Substitutions in a minibinder against ZapA

The target was cell division protein ZapA.

Target sequence: MAQLAVTIAGRVYRLACDEGEEARLGDLAQLVDAKIEGMRQRFGEIGDQRLSIMAAITLADEWAEANNRARELEAELSRLKSGPAGGVPGRDEWADRIAVSLGEAALRIERVAQDLNAAGRE

Starting binder sequence: MPILAGFYRDIREAFARLQAASEGLPSVRRLLATIDRQFDRVGELLEEIDRAQREGRPVDPAAVDEIPQILDVDLPATLARLTVVDAEERAAAA

Predicted starting complex, target first:
Amino acid sequence: MAQLAVTIAGRVYRLACDEGEEARLGDLAQLVDAKIEGMRQRFGEIGDQRLSIMAAITLADEWAEANNRARELEAELSRLKSGPAGGVPGRDEWADRIAVSLGEAALRIERVAQDLNAAGRE
Amino acid sequence: MPILAGFYRDIREAFARLQAASEGLPSVRRLLATIDRQFDRVGELLEEIDRAQREGRPVDPAAVDEIPQILDVDLPATLARLTVVDAEERAAAA
């Protein structure tokens, strides 16, 4: 277990990392710091905690976008090679997402049906 | 995908009860027809996913993404409109 001292928004943090990952962790810290500074430039001095949360949300959005593009590129590559590989997320994740959506849809339908029945029985 | 087919069947049964509860109101009927088409599209997408898996083909990412778009976004919006329209028509009839 190695440690690295990084500076983010003017504060020093000592972060644990795997041996050999110090340079990568340093680069990630610099990315986070740059995002926080970008938020400060756009929104002003609204507090380091708020700026850090906004930066985290922005990074999460960029990560999701990059993942979507990666899946699209993998699908196109597979199509060009006529391979069987899919461009979807892991099978368990999308099946779970769909199952949740189906279950919630059923509950919504049932609630609306109950509301309409109650109104009709007056 | 037997689990997903079971959930889809449950939804169609719940929707049939909703259709029965919404007798004779024209604006409500149009919204129910929209919901029916939304579920038909979900059924088509689930069948394509099942077919791809049975044939060993990759599952289409567009189909995987479209199902939650319909169920989590389009359907709730249509149901909200249905509820509002039903209440307005019942109030007008009273």

Every structure and every verdict on binding here was computed rather than measured.

Trial 1 made L4->I/L18->I/P58->V/D72->T in the starting binder, and the variant was predicted to bind worse. In binder helix 1, L4 had rested on target I98, A99 and L102, and L18 on target I109, V112, A113 and L116. Loop residue P58 had met target A85 and G86, while D72 in helix 3 had hydrogen-bonded to target S101. The variant could not be placed reliably, and no single substitution could be blamed. The starting design remained the template, the best design so far and the basis for the next trial.

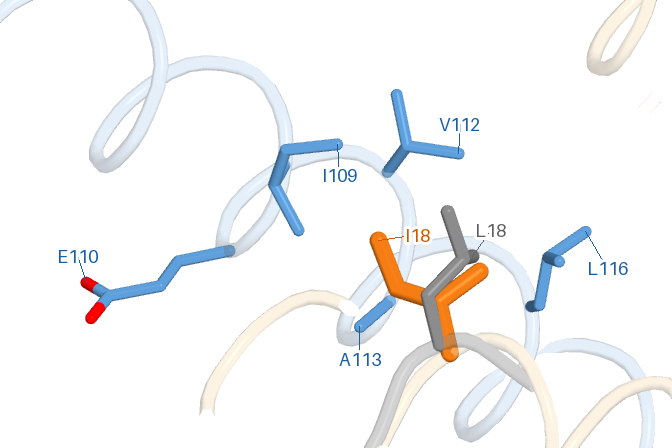
L18->I is overlaid on the template's pose near target I109, V112, A113 and L116, with the old side chain gray, the new one orange and target residues blue. Throughout, dashed lines are the polar contacts of just the one model drawn; the text counts only contacts that most of the models share.

Trial 2, I11->V in helix 1, was predicted to bind better. The isoleucine had contacted target L102 and A106, whereas the valine sat against A105 and A106. Binder A14 now reached target A106 and binder A21 reached target A113, although binder L4 lost target L102. Removing a carbon opposite these small alanines probably let the helix settle closer. V11 became part of the template.

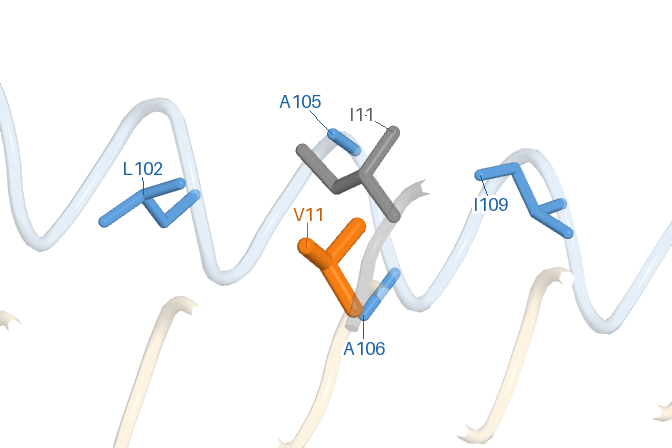
I11->V is shown with target L102, A105, A106 and I109.

In trial 3, D86->E in helix 3 left predicted binding about the same. Both side chains lay against target L116, and binder L79 lost its contact with target V112. Lengthening the acid still left a negative charge beside a hydrophobic residue, which may be why little changed. The template kept D86.

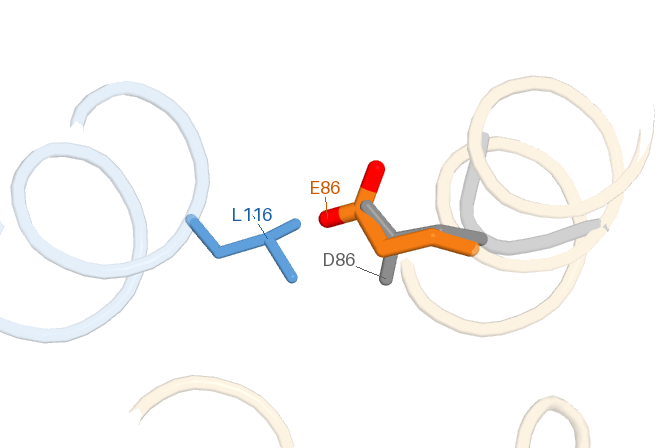
D86->E appears beside target L116, with the old binder superimposed on the new pose.

Trial 4 combined V11->S/L18->V/P68->Y/L75->M and was predicted to bind worse. In helix 1, S11 traded packing against target A105 and A106 for a hydrogen bond to the backbone of target L102, and V18 kept target A113 but lost I109 and V112. In helix 3, Y68 touched target R97 as well as I98, while M75 only grazed target A105. New contacts, including binder F15 with target I109, did not make up the difference. Thinner hydrophobic packing was a plausible cause, and none of the substitutions was kept.

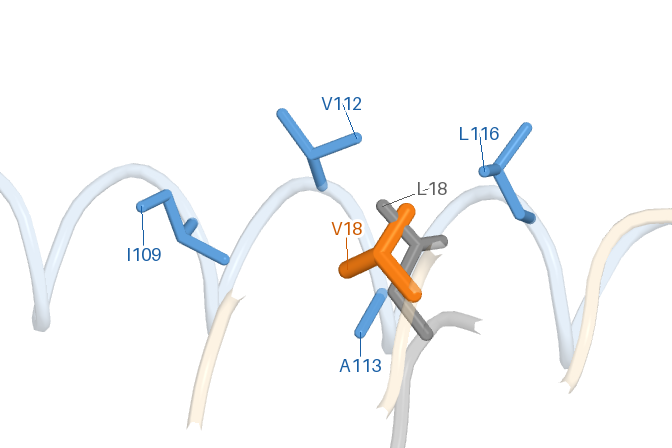
L18->V is shown with target I109, V112, A113 and L116.

With L4->R in helix 1, the variant in trial 5 was predicted to bind worse. Leucine had covered target I98 and A99, but arginine merely brushed L102. Binder V11 shifted from target A105 back to L102, and binder A14 and A21 lost the contacts gained in trial 2. A long, charged side chain seemed to suit this nonpolar patch poorly and to disturb the seating of the helix. L4 stayed.

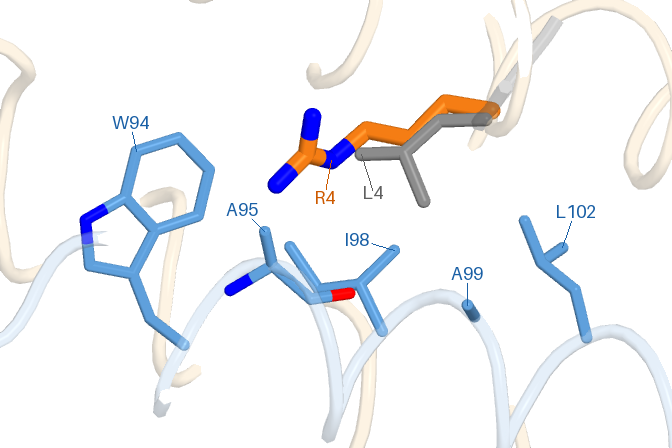
L4->R is shown among target W94, A95, I98, A99 and L102.

Trial 6 introduced P76->V in helix 3, with essentially no change in predicted binding. Valine leaned on target R108 as proline had, and binder Q53 picked up target W94. Replacing a proline can regularize a helix, but either small nonpolar residue appeared adequate here. The template was unchanged.

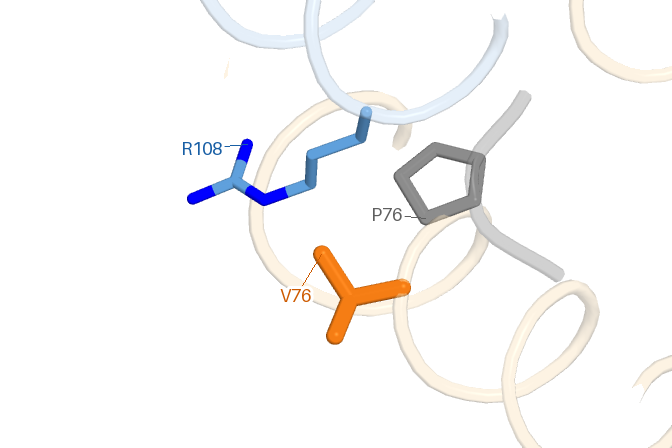
P76->V is shown beside target R108.

Trial 7 made D86->A in helix 3, and this design was predicted to bind better. Alanine had less contact with target L116 than aspartate had, but binder loop residue L25 now met that leucine, and binder R90 hydrogen-bonded to its backbone. Since glutamate had made no difference, the likely benefit was clearing an acidic group from a hydrophobic spot and giving other residues room to approach. A86 joined V11 in the template.

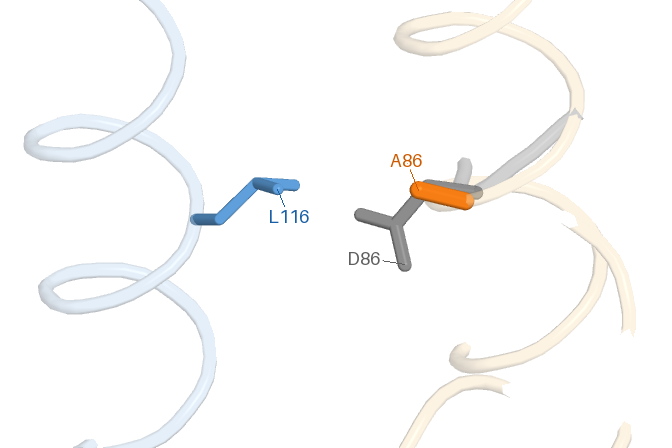
D86->A appears beside target L116, with the old binder superimposed on the new pose.

M1->Y, at the binder's N terminus, was predicted to bind worse in trial 8. Methionine had rested on target W94. Tyrosine kept that contact, added target A95 and hydrogen-bonded to the backbone of target R91. Binder L4, V64 and I67 also engaged target W94, while binder L79 lost target V112. These changes, mostly gains, did not explain the outcome. The tyrosine was dropped.

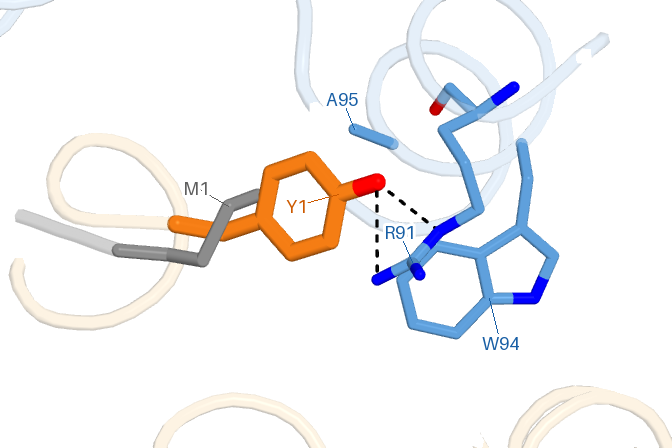
M1->Y appears with target R91, W94 and A95, with the old binder superimposed on the new pose.

Trial 9, L71->E in helix 3, was predicted to bind far worse. Leucine had sat against target S101 and L102, in the middle of the interface, and the variant had no dependable modelled position. Burying a carboxylate there would strip it of water without supplying a positive partner, which probably accounted for the large loss. The template retained L71.

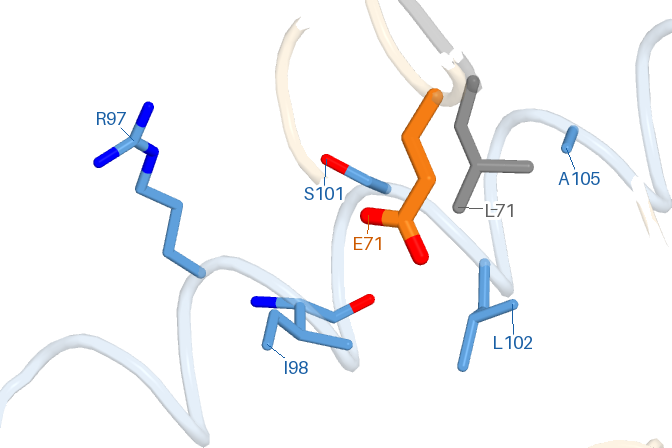
L71->E is overlaid on the template's pose near target R97, I98, S101, L102 and A105.

In trial 10, I67->V in helix 3 made no appreciable difference to predicted binding. Valine kept the contact with target I98 and added W94. Binder Q53 reached target R91 and the backbone of binder V64 hydrogen-bonded to target W94, while binder L79 lost target V112. The position seemed to accept either branched hydrophobic residue, and I67 stayed.

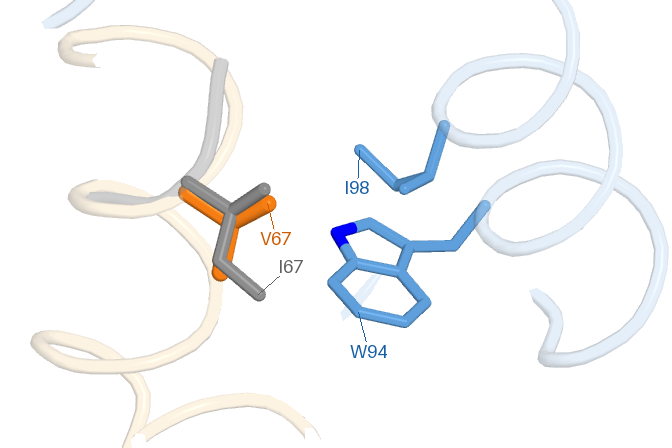
I67->V appears with target W94 and I98, with the old binder superimposed on the new pose.

Trial 11 brought together M1->S/F7->L/F39->L/D72->R, and the result was predicted to bind better. In helix 3, D72 had hydrogen-bonded to target S101 but lay close to the like charge of target E104. Arginine rested against S101 and formed a salt bridge with E104. Binder S1 let go of target W94, L7 in helix 1 kept target A99 and L102, and L39 in helix 2 only skimmed target I109. Binder L71 gained target A105, binder L75 gained target I109, and binder V11 moved from target A105 to L102. Relieving the charge repulsion was an attractive explanation, but no variant isolated it. All four substitutions entered the template.

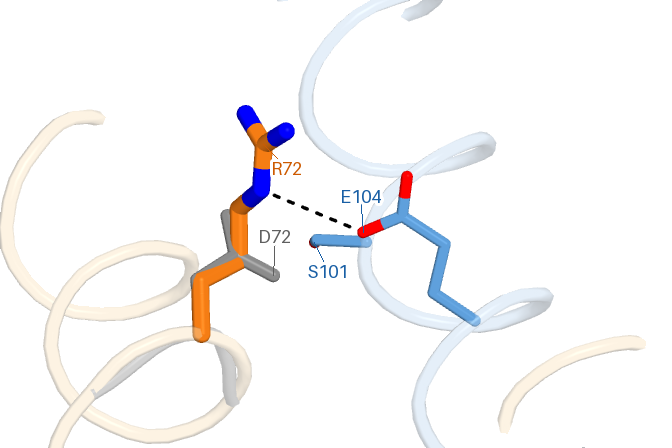
D72->R appears with target S101 and E104, with the old binder superimposed on the new pose.

The variant in trial 12, L4->A/A14->G/L18->S/L71->M, was predicted to bind far worse. In the template, binder L4, A14 and L18 had followed the target helix from I98 to A113, while binder L71 had met target S101, L102 and A105. No trustworthy complex emerged for the variant. Shortening the two helix 1 leucines removed much nonpolar surface, and glycine tends to loosen a helix, so several effects may have added up. The template stood.

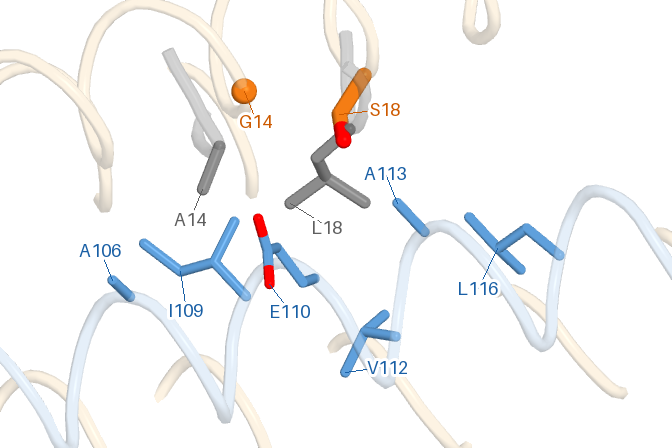
L18->S and A14->G are overlaid on the template's pose near target A106, I109, V112, A113 and L116.

Trial 13 placed L82->R in helix 3 and gave a design predicted to bind worse. Leucine had made only glancing contact with target V112 and L116. Arginine lay more fully against L116, while binder R90 lost target A119. As at position 86, a charge beside this hydrophobic patch was probably unfavorable. L82 was retained.

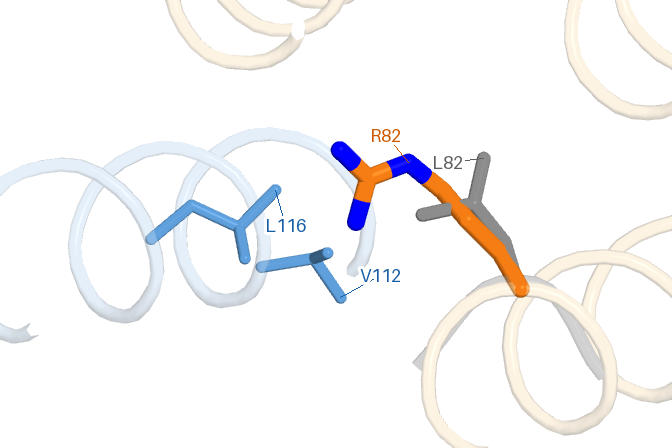
L82->R appears with target V112 and L116, with the old binder superimposed on the new pose.

For P2->S/D10->Q/R72->N/P76->V in trial 14, predicted binding was about level with the template. In helix 1, position 2 still had no stable contact with the target, and position 10 stayed at the fringe of target A106. In helix 3, V76 kept target R108, and N72 hydrogen-bonded to target S101 but gave up the salt bridge with target E104. Avoiding a negative charge at position 72 may therefore have mattered more than forming the bridge, unless the other substitutions compensated. None was carried forward.

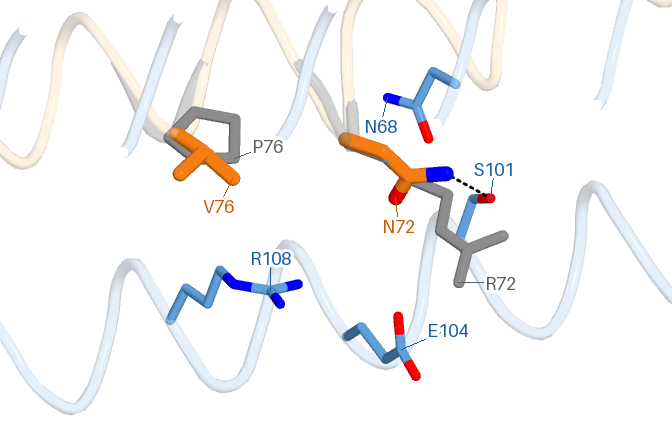
R72->N and P76->V appear with target S101, E104 and R108, with the old binder superimposed on the new pose.

Trial 15, R90->Q near the end of helix 3, was predicted to bind about as well as the template. Arginine had rested on target A119, whereas glutamine lightly touched L116, A119 and G120. This edge of the interface apparently depended little on the arginine, which stayed in the template.

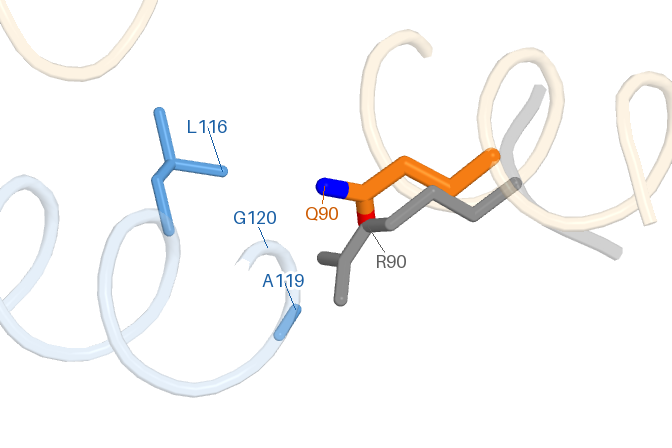
R90->Q is shown with target L116, A119 and G120.

In trial 16, R17->Q/A21->G/L39->R/L75->K was predicted to bind far worse. Binder R17 had formed a salt bridge with target E110, and binder A21 had fitted against target A113 and L116. Binder L75 had covered target A105 and I109, with binder L39 at the edge of I109. The variant's placement was too uncertain to read. Positive charges around target I109, the missing salt bridge and a glycine in helix 1 could each have contributed. The set was discarded.

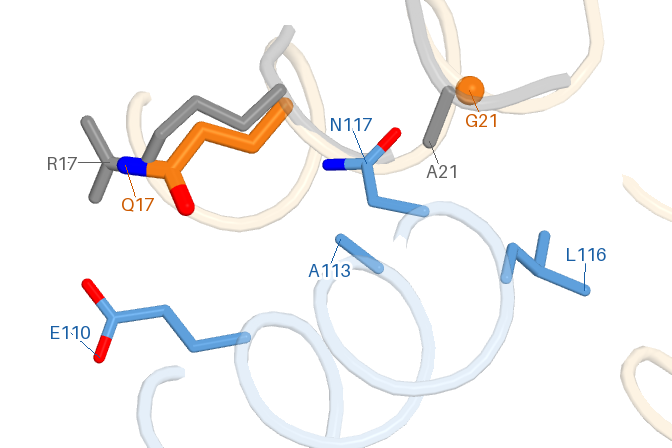
A21->G and R17->Q are overlaid on the template's pose near target E110, A113, L116 and N117.

Trial 17 made L46->V/D65->R/L71->Y/L82->V, a combination predicted to bind far worse. In helix 2, V46 lost the leucine's faint contact with target I98 and L102. In helix 3, R65 lost a similarly faint contact with target R97, V82 stayed marginal, and Y71 kept target S101 and A105 but lost L102. Binder R72 came away from target S101 and E104, and binder L25 from target L116, although binder L18 gained that leucine and binder Q53 reached target R91. The bulky tyrosine may have displaced helix 3, but it was not tested alone. The template was kept.

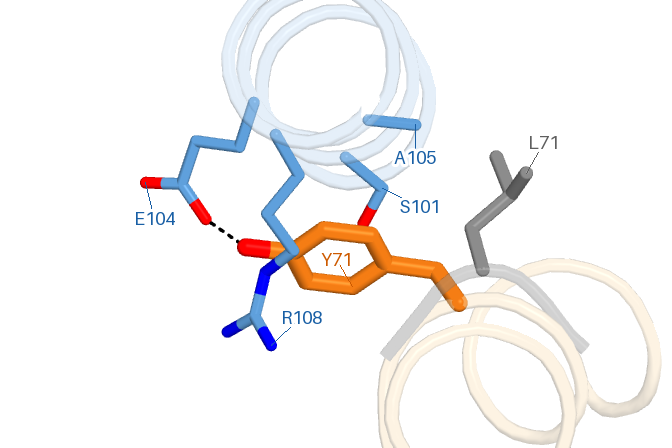
L71->Y appears with target S101, E104, A105 and R108, with the old binder superimposed on the new pose.

The best design of the series was the template from trial 11, carrying M1->S/F7->L/I11->V/F39->L/D72->R/D86->A. It was predicted to bind far better than the starting design, and its interface was modelled with confidence.

Final binder sequence: SPILAGLYRDVREAFARLQAASEGLPSVRRLLATIDRQLDRVGELLEEIDRAQREGRPVDPAAVDEIPQILRVDLPATLARLTVVAAEERAAAA

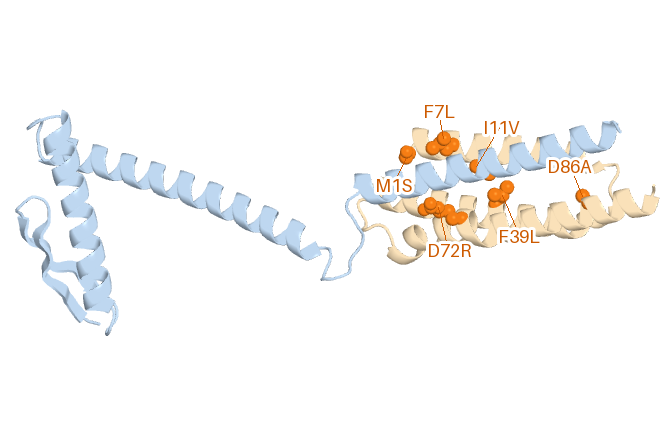
The whole final complex is shown with the target pale blue, the binder pale orange and the side chains that differ from the start as orange spheres.

The predictions favored a continuous nonpolar face, built mainly from binder helices 1 and 3, along the target helix from W94 to L116. Binder leucines 4, 7, 18, 71, 75 and 79 covered the stripe formed by target I98, L102, A105, I109 and V112, while binder I49, V59 and V64 gathered around target W94. Opposite target A106 and A113, the small binder residues V11, A14 and A21 appeared to allow close packing. Alanine was preferred to an acid at binder position 86, beside target L116. Along the flanks, binder R17 paired with target E110 and binder R72 with target E104, although a variant with neutral asparagine at 72 did about as well. Binder positions 67 and 76 tolerated valine, and position 90 tolerated glutamine.

The predictions disfavored charge on the nonpolar face, most strongly glutamate at binder position 71, but also arginine at 4 or 82. Tyrosine at position 1 was disfavored despite its added contacts. Every combination that replaced binder L18 or L75, or put glycine into helix 1, was also predicted to bind worse, though those effects were never separated from the accompanying substitutions.